# Side-chain changes in a minibinder against Burkholderia inhibitor of vertebrate lysozyme

The target was the inhibitor of vertebrate lysozyme from Burkholderia.

Target sequence: MIRSFFPSSIRRAALAVTIAGIAGAAVAADEPAPTFSEAIAQSAHRAEWKRMISSEKRVPGWLKSDNRVSSPYRREQVEGASYLVGWMCKPHDCAANQFYGVIDEDSHRMWGMLVTLPQTPGAYDAPSKYASFRWFGKPDERMKTYLQDQLKQDPNWK

Starting binder sequence: MRIKKIIVRYADGDVEIEPRSLGLNVKIVGALLVPASLKLWVYDEHGFAYAVPVRSDPEIIVEPED

Modelled complex:
């Protein structure tokens, strides 16, 4: 059976403003969800993450570090298969250094898209004109399209 | 309310988190410190949440815009 494309309308998890984030956030509130960075570190997935990263040359240090800014992950069901989907970025420079990722929960196979912006004037104002993409895990065309669709749904992608 | 910056204060120094450090043209509208899991959750105006890793014993100071 040929897998269909992931739904193009998959959206990042939106968290209601029920959190005391309006002013002076307090400690002890429950966190929104487990993060994609934590999903990679799970015992079931850690070996495949390390294998995927080690198969690439010149991987940025922030991506190899445990010190990553991360979205929550969400679970997607496509034709009976389960995937974890999420996003990570470089601390203090997320605008120019982002990684969109997918984990197959059954096979533990992973794919990713590293998105970088150059230090060119105007790049941050028109990221779609300047961004470079680097593929991890040898995604096929359907997976590449899915990963790009996640990025294109970001309101800041212009 | 929009947040200009978040300062994460430790005994040995401060770390600043500004909107541009978290994404392309993002505006921060909320923050939630979860010390038990060593995370600072940051919320943008579009409803997305970002977990920034923190060390033990953090404090936060939120500077509002304006």
């Amino acid at each position: 059976m040929i897998r269909s494309f992931f739904p193009s309308s998959i959206r990042r998890a939106a968290l209601a403003v029920t959190i005391a984030g309006i002013a002076g956030a307090a400690v002890a509130a429950d966190e929104p969800a487990p993060t994609f960075s934590e999903a990679i570190a799970q015992s079931a997935h850690r070996a495949e993450w390390k294998r995927m990263i080690s198969s690439e040359k010149r991987v940025p240090g922030w991506l190899k570090s445990d010190n990553r800014v991360s979205s929550p992950y969400r679970r997607e069901q496509v034709e009976g298969a389960s995937y974890l989907v999420g996003w990570m970025c470089k601390p203090h420079d997320c605008a120019a250094n982002q990684f969109y990722g997918v984990i197959d929960e059954d096979s533990h196979r992973m794919w990713g898209m590293l998105v970088t912006l150059p230090q060119t004037p105007g790049a941050y104002d028109a990221p779609s004109k300047y961004a470079s993409f680097r593929w991890f895990g040898k995604p096929d065309e359907r997976m590449k399209t899915y990963l790009q669709d996640q990025l294109k749904q970001d309101p800041n992608w212009k | 309310m929009r947040i200009k910056k978040i300062i994460v204060r430790y005994a040995d120094g401060d770390v600043e988190i500004e909107p541009r450090s978290l994404g392309l043209n993002v505006k921060i509208v909320g923050a939630l410190l979860v010390p038990a899991s060593l995370k600072l959750w940051v919320y943008d105006e579009h409803g997305f949440a970002y977990a920034v890793p923190v060390r033990s014993d953090p404090e936060i100071i939120v500077e509002p815009e304006d």

All structures and effects on binding described here came from computation, not from experiment.

## Binder loop 20–25 and the strands

Leu24Trp/Gly30Ile was predicted to bind far worse than the starting design. Binder Leu24 had rested against target Ala95, Pro127 and Asn156, while Gly30 in strand 3 had no stable contact. The variant could not be placed reliably, so crowding by the bulky indole was only one possible cause.

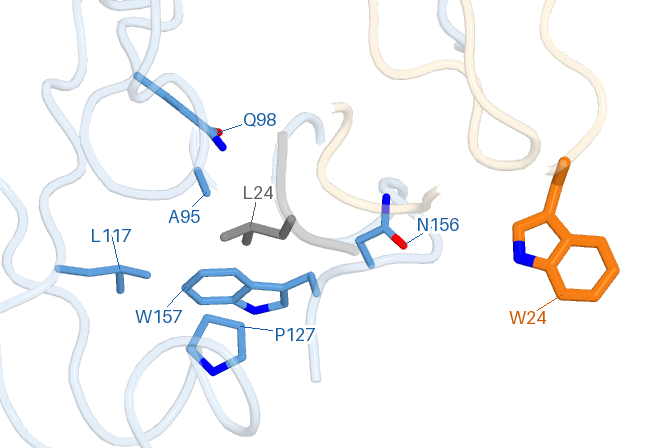
Leu24Trp is shown near target Ala95, Pro127 and Asn156, with the old side chain gray, the new one orange and target residues blue. These views use one predicted model apiece and draw its polar contacts as dashes; some don't hold up in repeat predictions, and the text doesn't count them.

Leu22Ile/Leu38Asn was predicted to improve binding greatly and became the current lead. Binder residue 22 went from grazing target Cys94 to grazing Trp87, Cys89 and Cys94, and residue 38 in strand 4 had no persistent contact in either form. The binder shifted, its Ser21 losing a backbone hydrogen bond to target Cys94 while its Arg20 and Asn25 bonded to the backbones of target Ala95 and Tyr124, respectively. The benefit may have been indirect, and neither change could be credited alone.

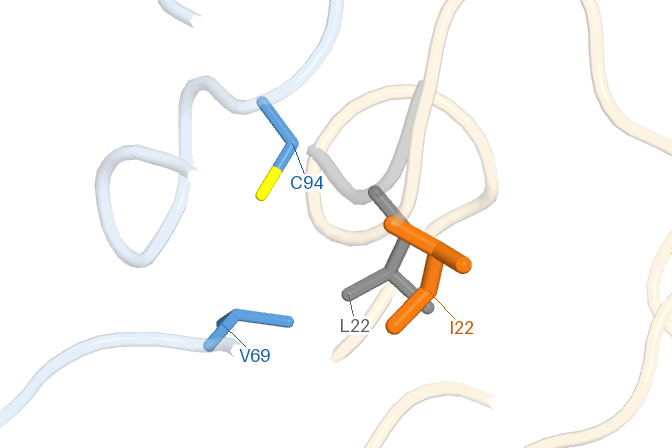
Leu22Ile is shown with target Val69 and Cys94.

With Arg20Asn/Asn25Ser/Tyr43Ile, the modelled interaction became much weaker than in the current lead. Binder residue 20 lost its salt bridge to target Asp93 and its backbone bond to Cys94, and the shorter Ser25 lacked the hydrogen bonds to target Tyr124 and Asn156. Binder residue 43 moved from target Pro32 to Ile19 in an altered pose. New contacts with target Gly24 and Ala26 apparently did not compensate.

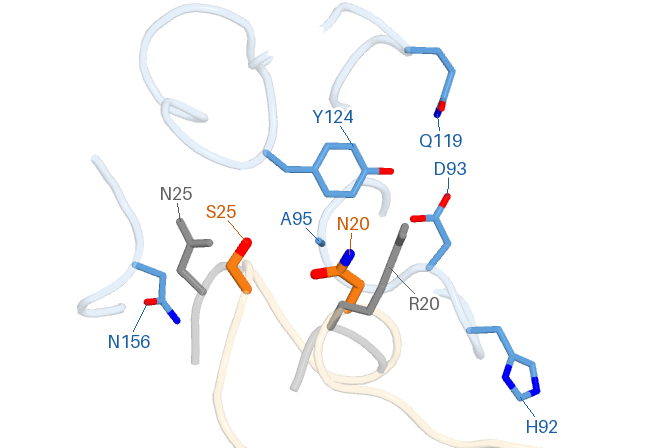
Arg20Asn and Asn25Ser appear with target Asp93, Ala95, Tyr124 and Asn156.

Val34Arg/Tyr50Asp scored far below the current lead and gave no dependable pose. Binder Val34 had lain against target Glu31, and binder Tyr50 in strand 5 against target Trp87. Putting a small carboxylate in place of a ring beside that indole plausibly cost nonpolar contact, although Arg34 may also have contributed.

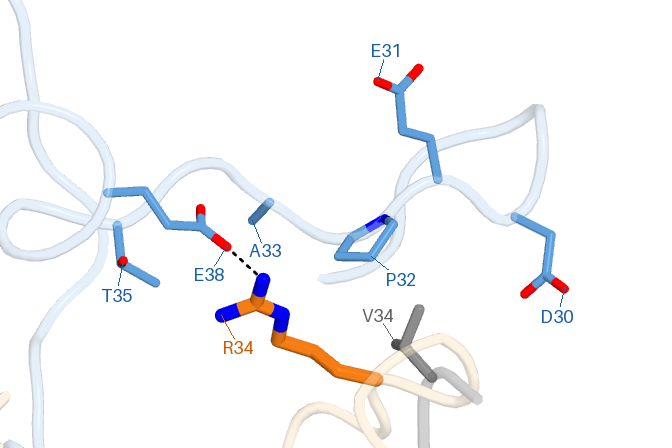
Val34Arg is shown near target Asp30, Glu31, Pro32 and Glu38.

Glu16Asp/Arg20Leu was predicted to impair binding. Either acid at binder position 16 only brushed target His92. Binder Leu20 touched target Tyr124 but gave up the arginine's salt bridge to Asp93 and backbone bonds to Cys94 and Ala95. The leucine may have drawn the loop into a less suitable position, though its effect was not isolated.

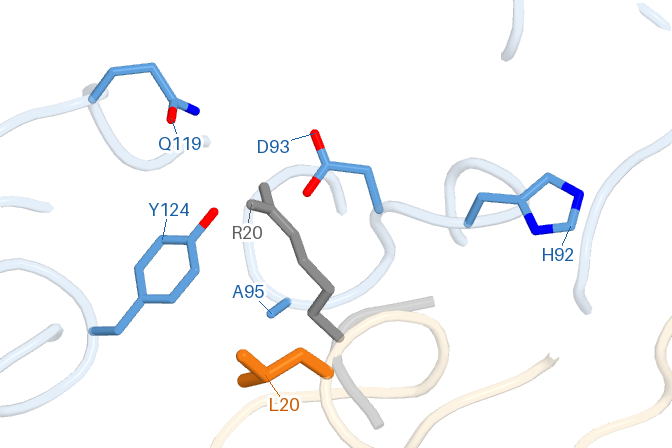
Arg20Leu appears with target Asp93, Ala95 and Tyr124.

## Binder strands 4 and 5 and the loop contacts

Asn25Met/His46Ile/Pro53Asn was predicted to weaken binding sharply. Binder Met25, lacking an amide, lost the hydrogen bond to the target Tyr124 backbone, whereas Ile46 still met target Pro155. Binder Asn53 exchanged proline's packing against target Asn67 and Arg68 for a hydrogen bond to Asn67. The pose moved, perhaps partly because the rigid proline had steadied strand 5.

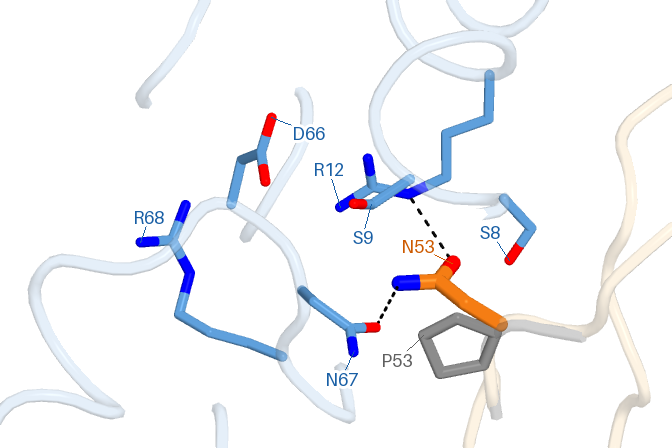
Pro53Asn is overlaid beside target Asp66, Asn67 and Arg68.

Ser21Asp/Leu24Ile left predicted binding essentially unchanged, and the current lead was retained. Binder Asp21 kept the contact with target His92 and added a backbone bond to Cys94. Binder Ile24 preserved the contacts with target Tyr124, Pro127, Asn156 and Trp157 and also reached Ala95 and Leu117. This largely nonpolar patch seemed to accept either aliphatic isomer.

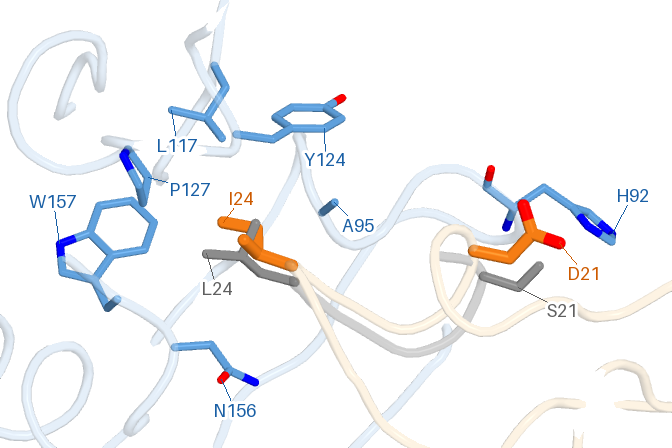
Ser21Asp and Leu24Ile are shown with target His92, Tyr124, Pro127 and Trp157.

Ala51Asn/Pro53Trp was predicted to bind much worse, and no reliable complex emerged. Binder Ala51 had paired its backbone with target Ser70, with binder Pro53 lying against target Asn67 and Arg68. Larger side chains may have prevented the close approach that such pairing requires.

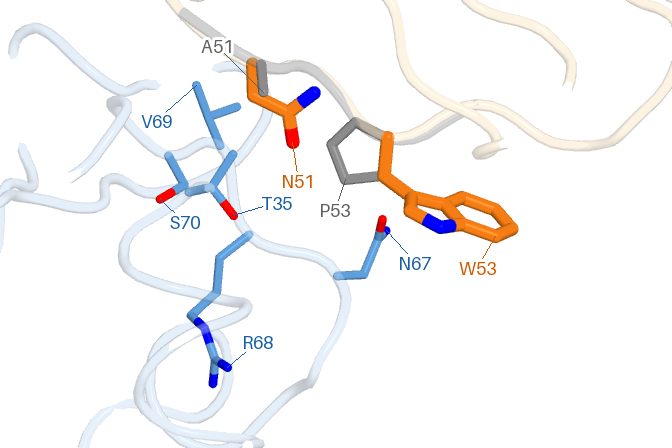
Ala51Asn and Pro53Trp are overlaid near target Asn67, Arg68, Val69 and Ser70.

Trp41Tyr/Ala49Val made the modelled interaction far weaker. Binder Trp41 in strand 4 had hydrogen-bonded to target Glu31 and covered Glu31, Pro32, Thr35 and Pro72; tyrosine retained only Pro32. Binder Val49 merely skimmed target Pro72, where alanine had sat closely, and the pose shifted. The smaller ring probably could not span the indole's site, and the branched valine may also have fitted poorly.

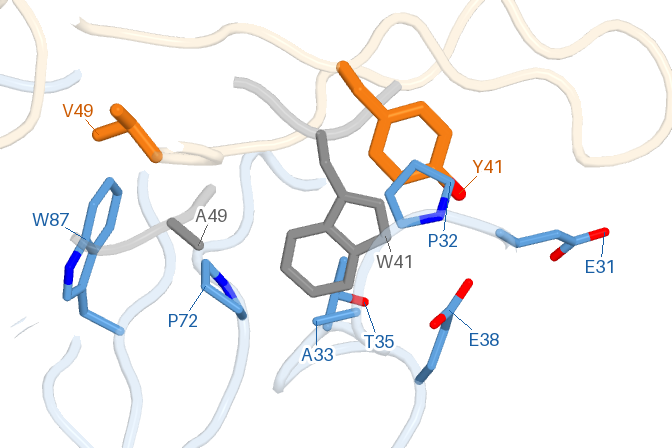
Trp41Tyr and Ala49Val appear with target Glu31, Pro32, Thr35 and Pro72.

## Around target Glu31, Pro32 and Cys94

Arg20Glu/Leu32Val/Val34Ile scored about level with the current lead and was not carried forward. Binder Glu20 lost the salt bridge to target Asp93 and the backbone bonds to Cys94 and Ala95. In binder strand 3, residue 32 lost its faint contacts and residue 34 moved from target Glu31 to Pro32. Tolerance of the charge reversal suggested that the salt bridge was dispensable, unless the other changes offset its loss.

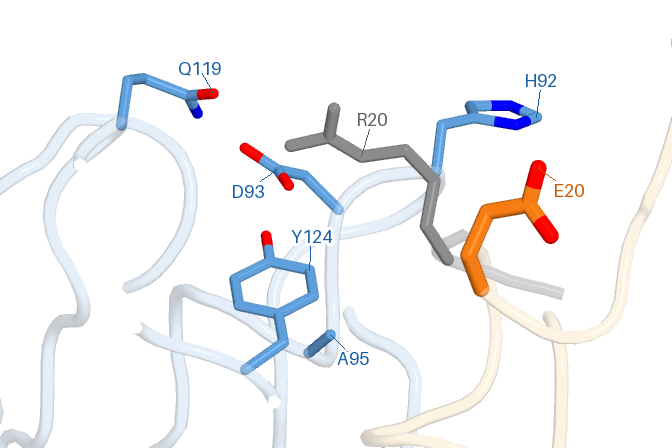
Arg20Glu is shown with target His92, Asp93 and Ala95.

Ile22Glu/Tyr43Arg was predicted to impair binding severely, leaving the binder's placement uncertain. Binder Ile22 had lightly touched target Trp87, Cys89 and Cys94, and binder Tyr43 had leaned on target Pro32. Both surfaces are mostly nonpolar and would probably repay little of the cost of stripping water from a charged group.

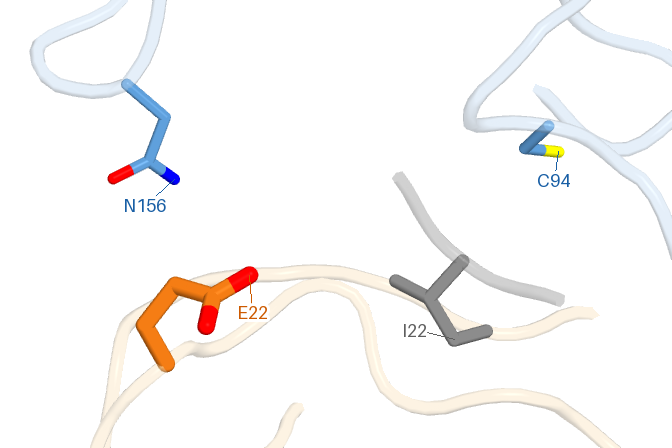
Ile22Glu is overlaid near target Cys94 and Asn156.

For Asn25Glu/Leu32Ala/Pro53Arg, predicted binding was far worse than for the current lead. Without a trustworthy pose, only the earlier contacts offered clues. Glutamate could not donate the hydrogen bond that binder Asn25 may have given to the target Tyr124 backbone, and binder Arg53 would bring positive charge near target Arg68. Binder Leu32 had only grazed target Asp30 and Pro32.

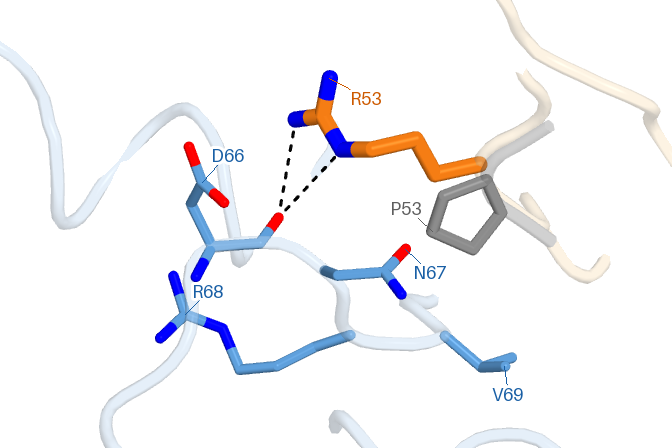
Pro53Arg appears beside target Asp66, Asn67, Arg68 and Val69.

Ile22Leu/Leu32Arg/Ala49Arg scored far below the current lead. Binder residues 22 and 32 remained marginal contacts, and Arg49 still met target Pro72. The binder moved, however, and its Leu24 lost both the backbone bond to target Asn156 and the contact with Trp157. Accommodating the long, charged arginines may have displaced the loop.

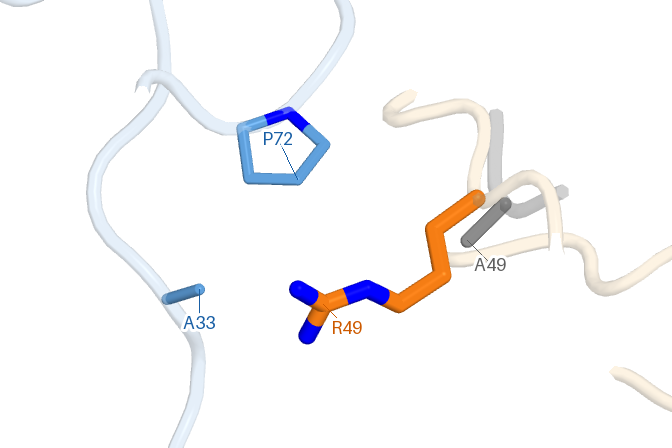
Ala49Arg is shown with target Ala33 and Pro72.

## The target His92 loop and binder strand 5

Ser21Thr/Ser37Arg/Phe48Val was predicted to weaken binding. Binder Thr21 added a backbone bond to target Cys94, and Arg37 replaced a hydrogen bond to target Glu31 with salt bridges to Glu31 and Glu38. Binder residue 48, now without its ring, left target Pro155 for Trp87. The accompanying shift broke the bonds from binder Arg20 and Asn25 to target Ala95 and Tyr124, and the rearrangement as a whole apparently outweighed the new charge pairs.

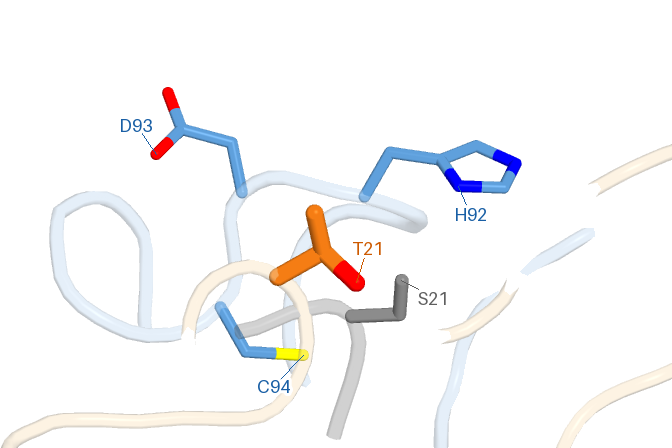
Ser21Thr appears with target His92, Asp93 and Cys94.

Ser21Asp/Ile22Leu/Leu24Ile was predicted to strengthen binding and became the current lead. Binder Asp21 gained a backbone bond to target Cys94, Leu22 only brushed that cysteine, and Ile24 kept the contacts of the leucine it replaced. In the adjusted pose, binder Trp41 reached target Ala33 and binder Tyr50 reached target Val69, while the bonds to the target Ala95 and Tyr124 backbones were lost. Because Ser21Asp/Leu24Ile alone had been neutral, restoring Leu22 appeared to make the difference in this background, perhaps by reseating the loop.

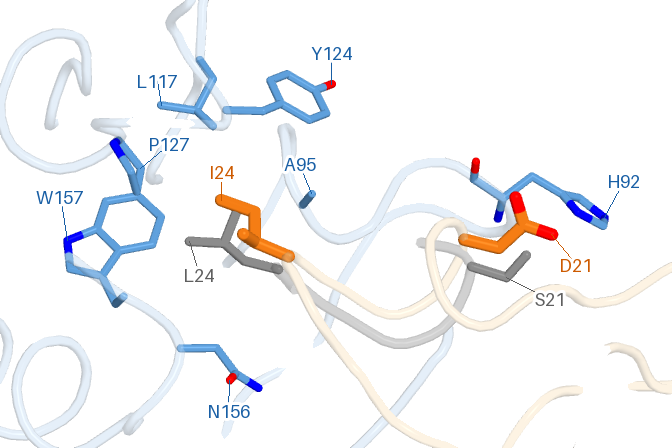
Ser21Asp and Leu24Ile appear with target His92, Tyr124, Pro127, Asn156 and Trp157.

With Asp21Asn/Tyr50Phe, the modelled interaction became much weaker than in the new lead. Binder Asn21 added hydrogen bonds to the backbones of target His92 and Asp93, Phe50 still met target Val69 and Trp87, and binder Ile24 lost target Trp157. These contacts did not explain so large a drop. Either the aspartate's charge or the tyrosine's hydroxyl may have mattered.

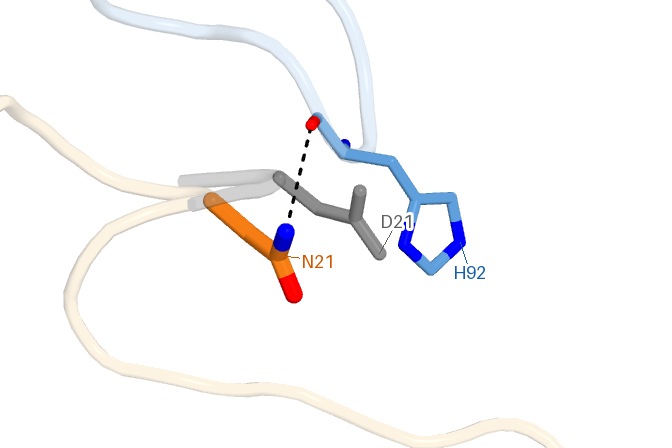
Asp21Asn is shown beside target His92.

His46Phe/Ala49Glu/Ala51Gly was predicted to bind far worse than the current lead. The changed binder residues kept their respective contacts with target Pro155, Pro72 and Ser70, and Glu49 also reached target Pro32. Yet the pose shifted, separating binder Ile24 from target Pro127 and Trp157, and binder Trp41 from target Ala33. A carboxylate between prolines, or a flexible glycine in the paired strand, could have unsettled the fit.

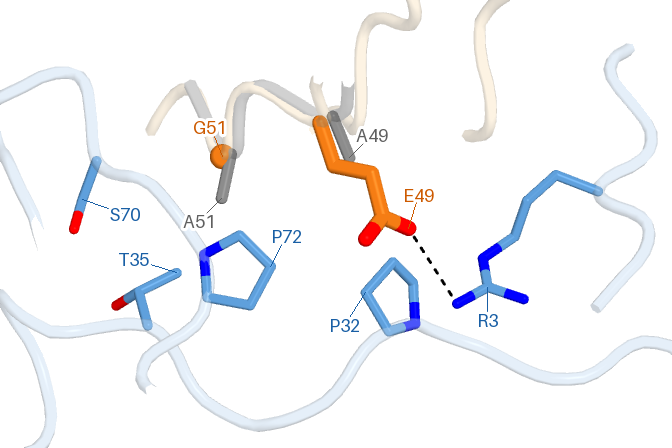
Ala49Glu and Ala51Gly are overlaid near target Pro32, Ser70 and Pro72.

## The whole interface

The best design was the Ser21Asp/Ile22Leu/Leu24Ile variant, which had a confidently modelled interface and was predicted to bind far better than the start. Since position 22 had returned to leucine, its net changes were Ser21Asp/Leu24Ile/Leu38Asn. This hinted at an indirect benefit from binder Asn38, which was never tested alone.

Final binder sequence: MRIKKIIVRYADGDVEIEPRDLGINVKIVGALLVPASNKLWVYDEHGFAYAVPVRSDPEIIVEPED

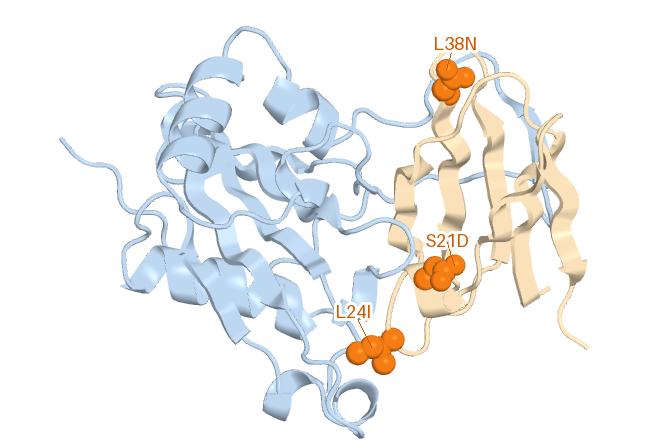
The final complex is shown with the target pale blue, the binder pale orange and the side chains that differ from the start as orange spheres.

The predictions favored a binder that engaged three regions together. In the loop, they favored Asp21 against target His92 and Cys94, followed by Leu22, with an aliphatic residue at position 24 among target Tyr124, Pro127 and Trp157. In and beside strand 4, the preferred arrangement had Ser37 bonded to target Glu31, a polar Asn38, a positive Lys39 paired with target Glu31 and Glu38, and the broad Trp41 ring spanning target Pro32, Thr35 and Pro72. Along strand 5, it had small alanines at 49 and 51, backbone pairing with target Ser70, Phe48 on target Pro155, Tyr50 on target Val69 and Trp87, and Pro53 against target Asn67 to Val69.

The predictions disfavored variants with tryptophan at binder position 24, a smaller ring at 41, larger or charged residues at 49, charge at 22 or 43, or any tested replacement of Tyr50, Ala51 or Pro53, although each of these came with other changes. Extra hydrogen bonds or salt bridges did not reliably improve predicted binding, which seemed to depend more on keeping the loop and both strands seated at once.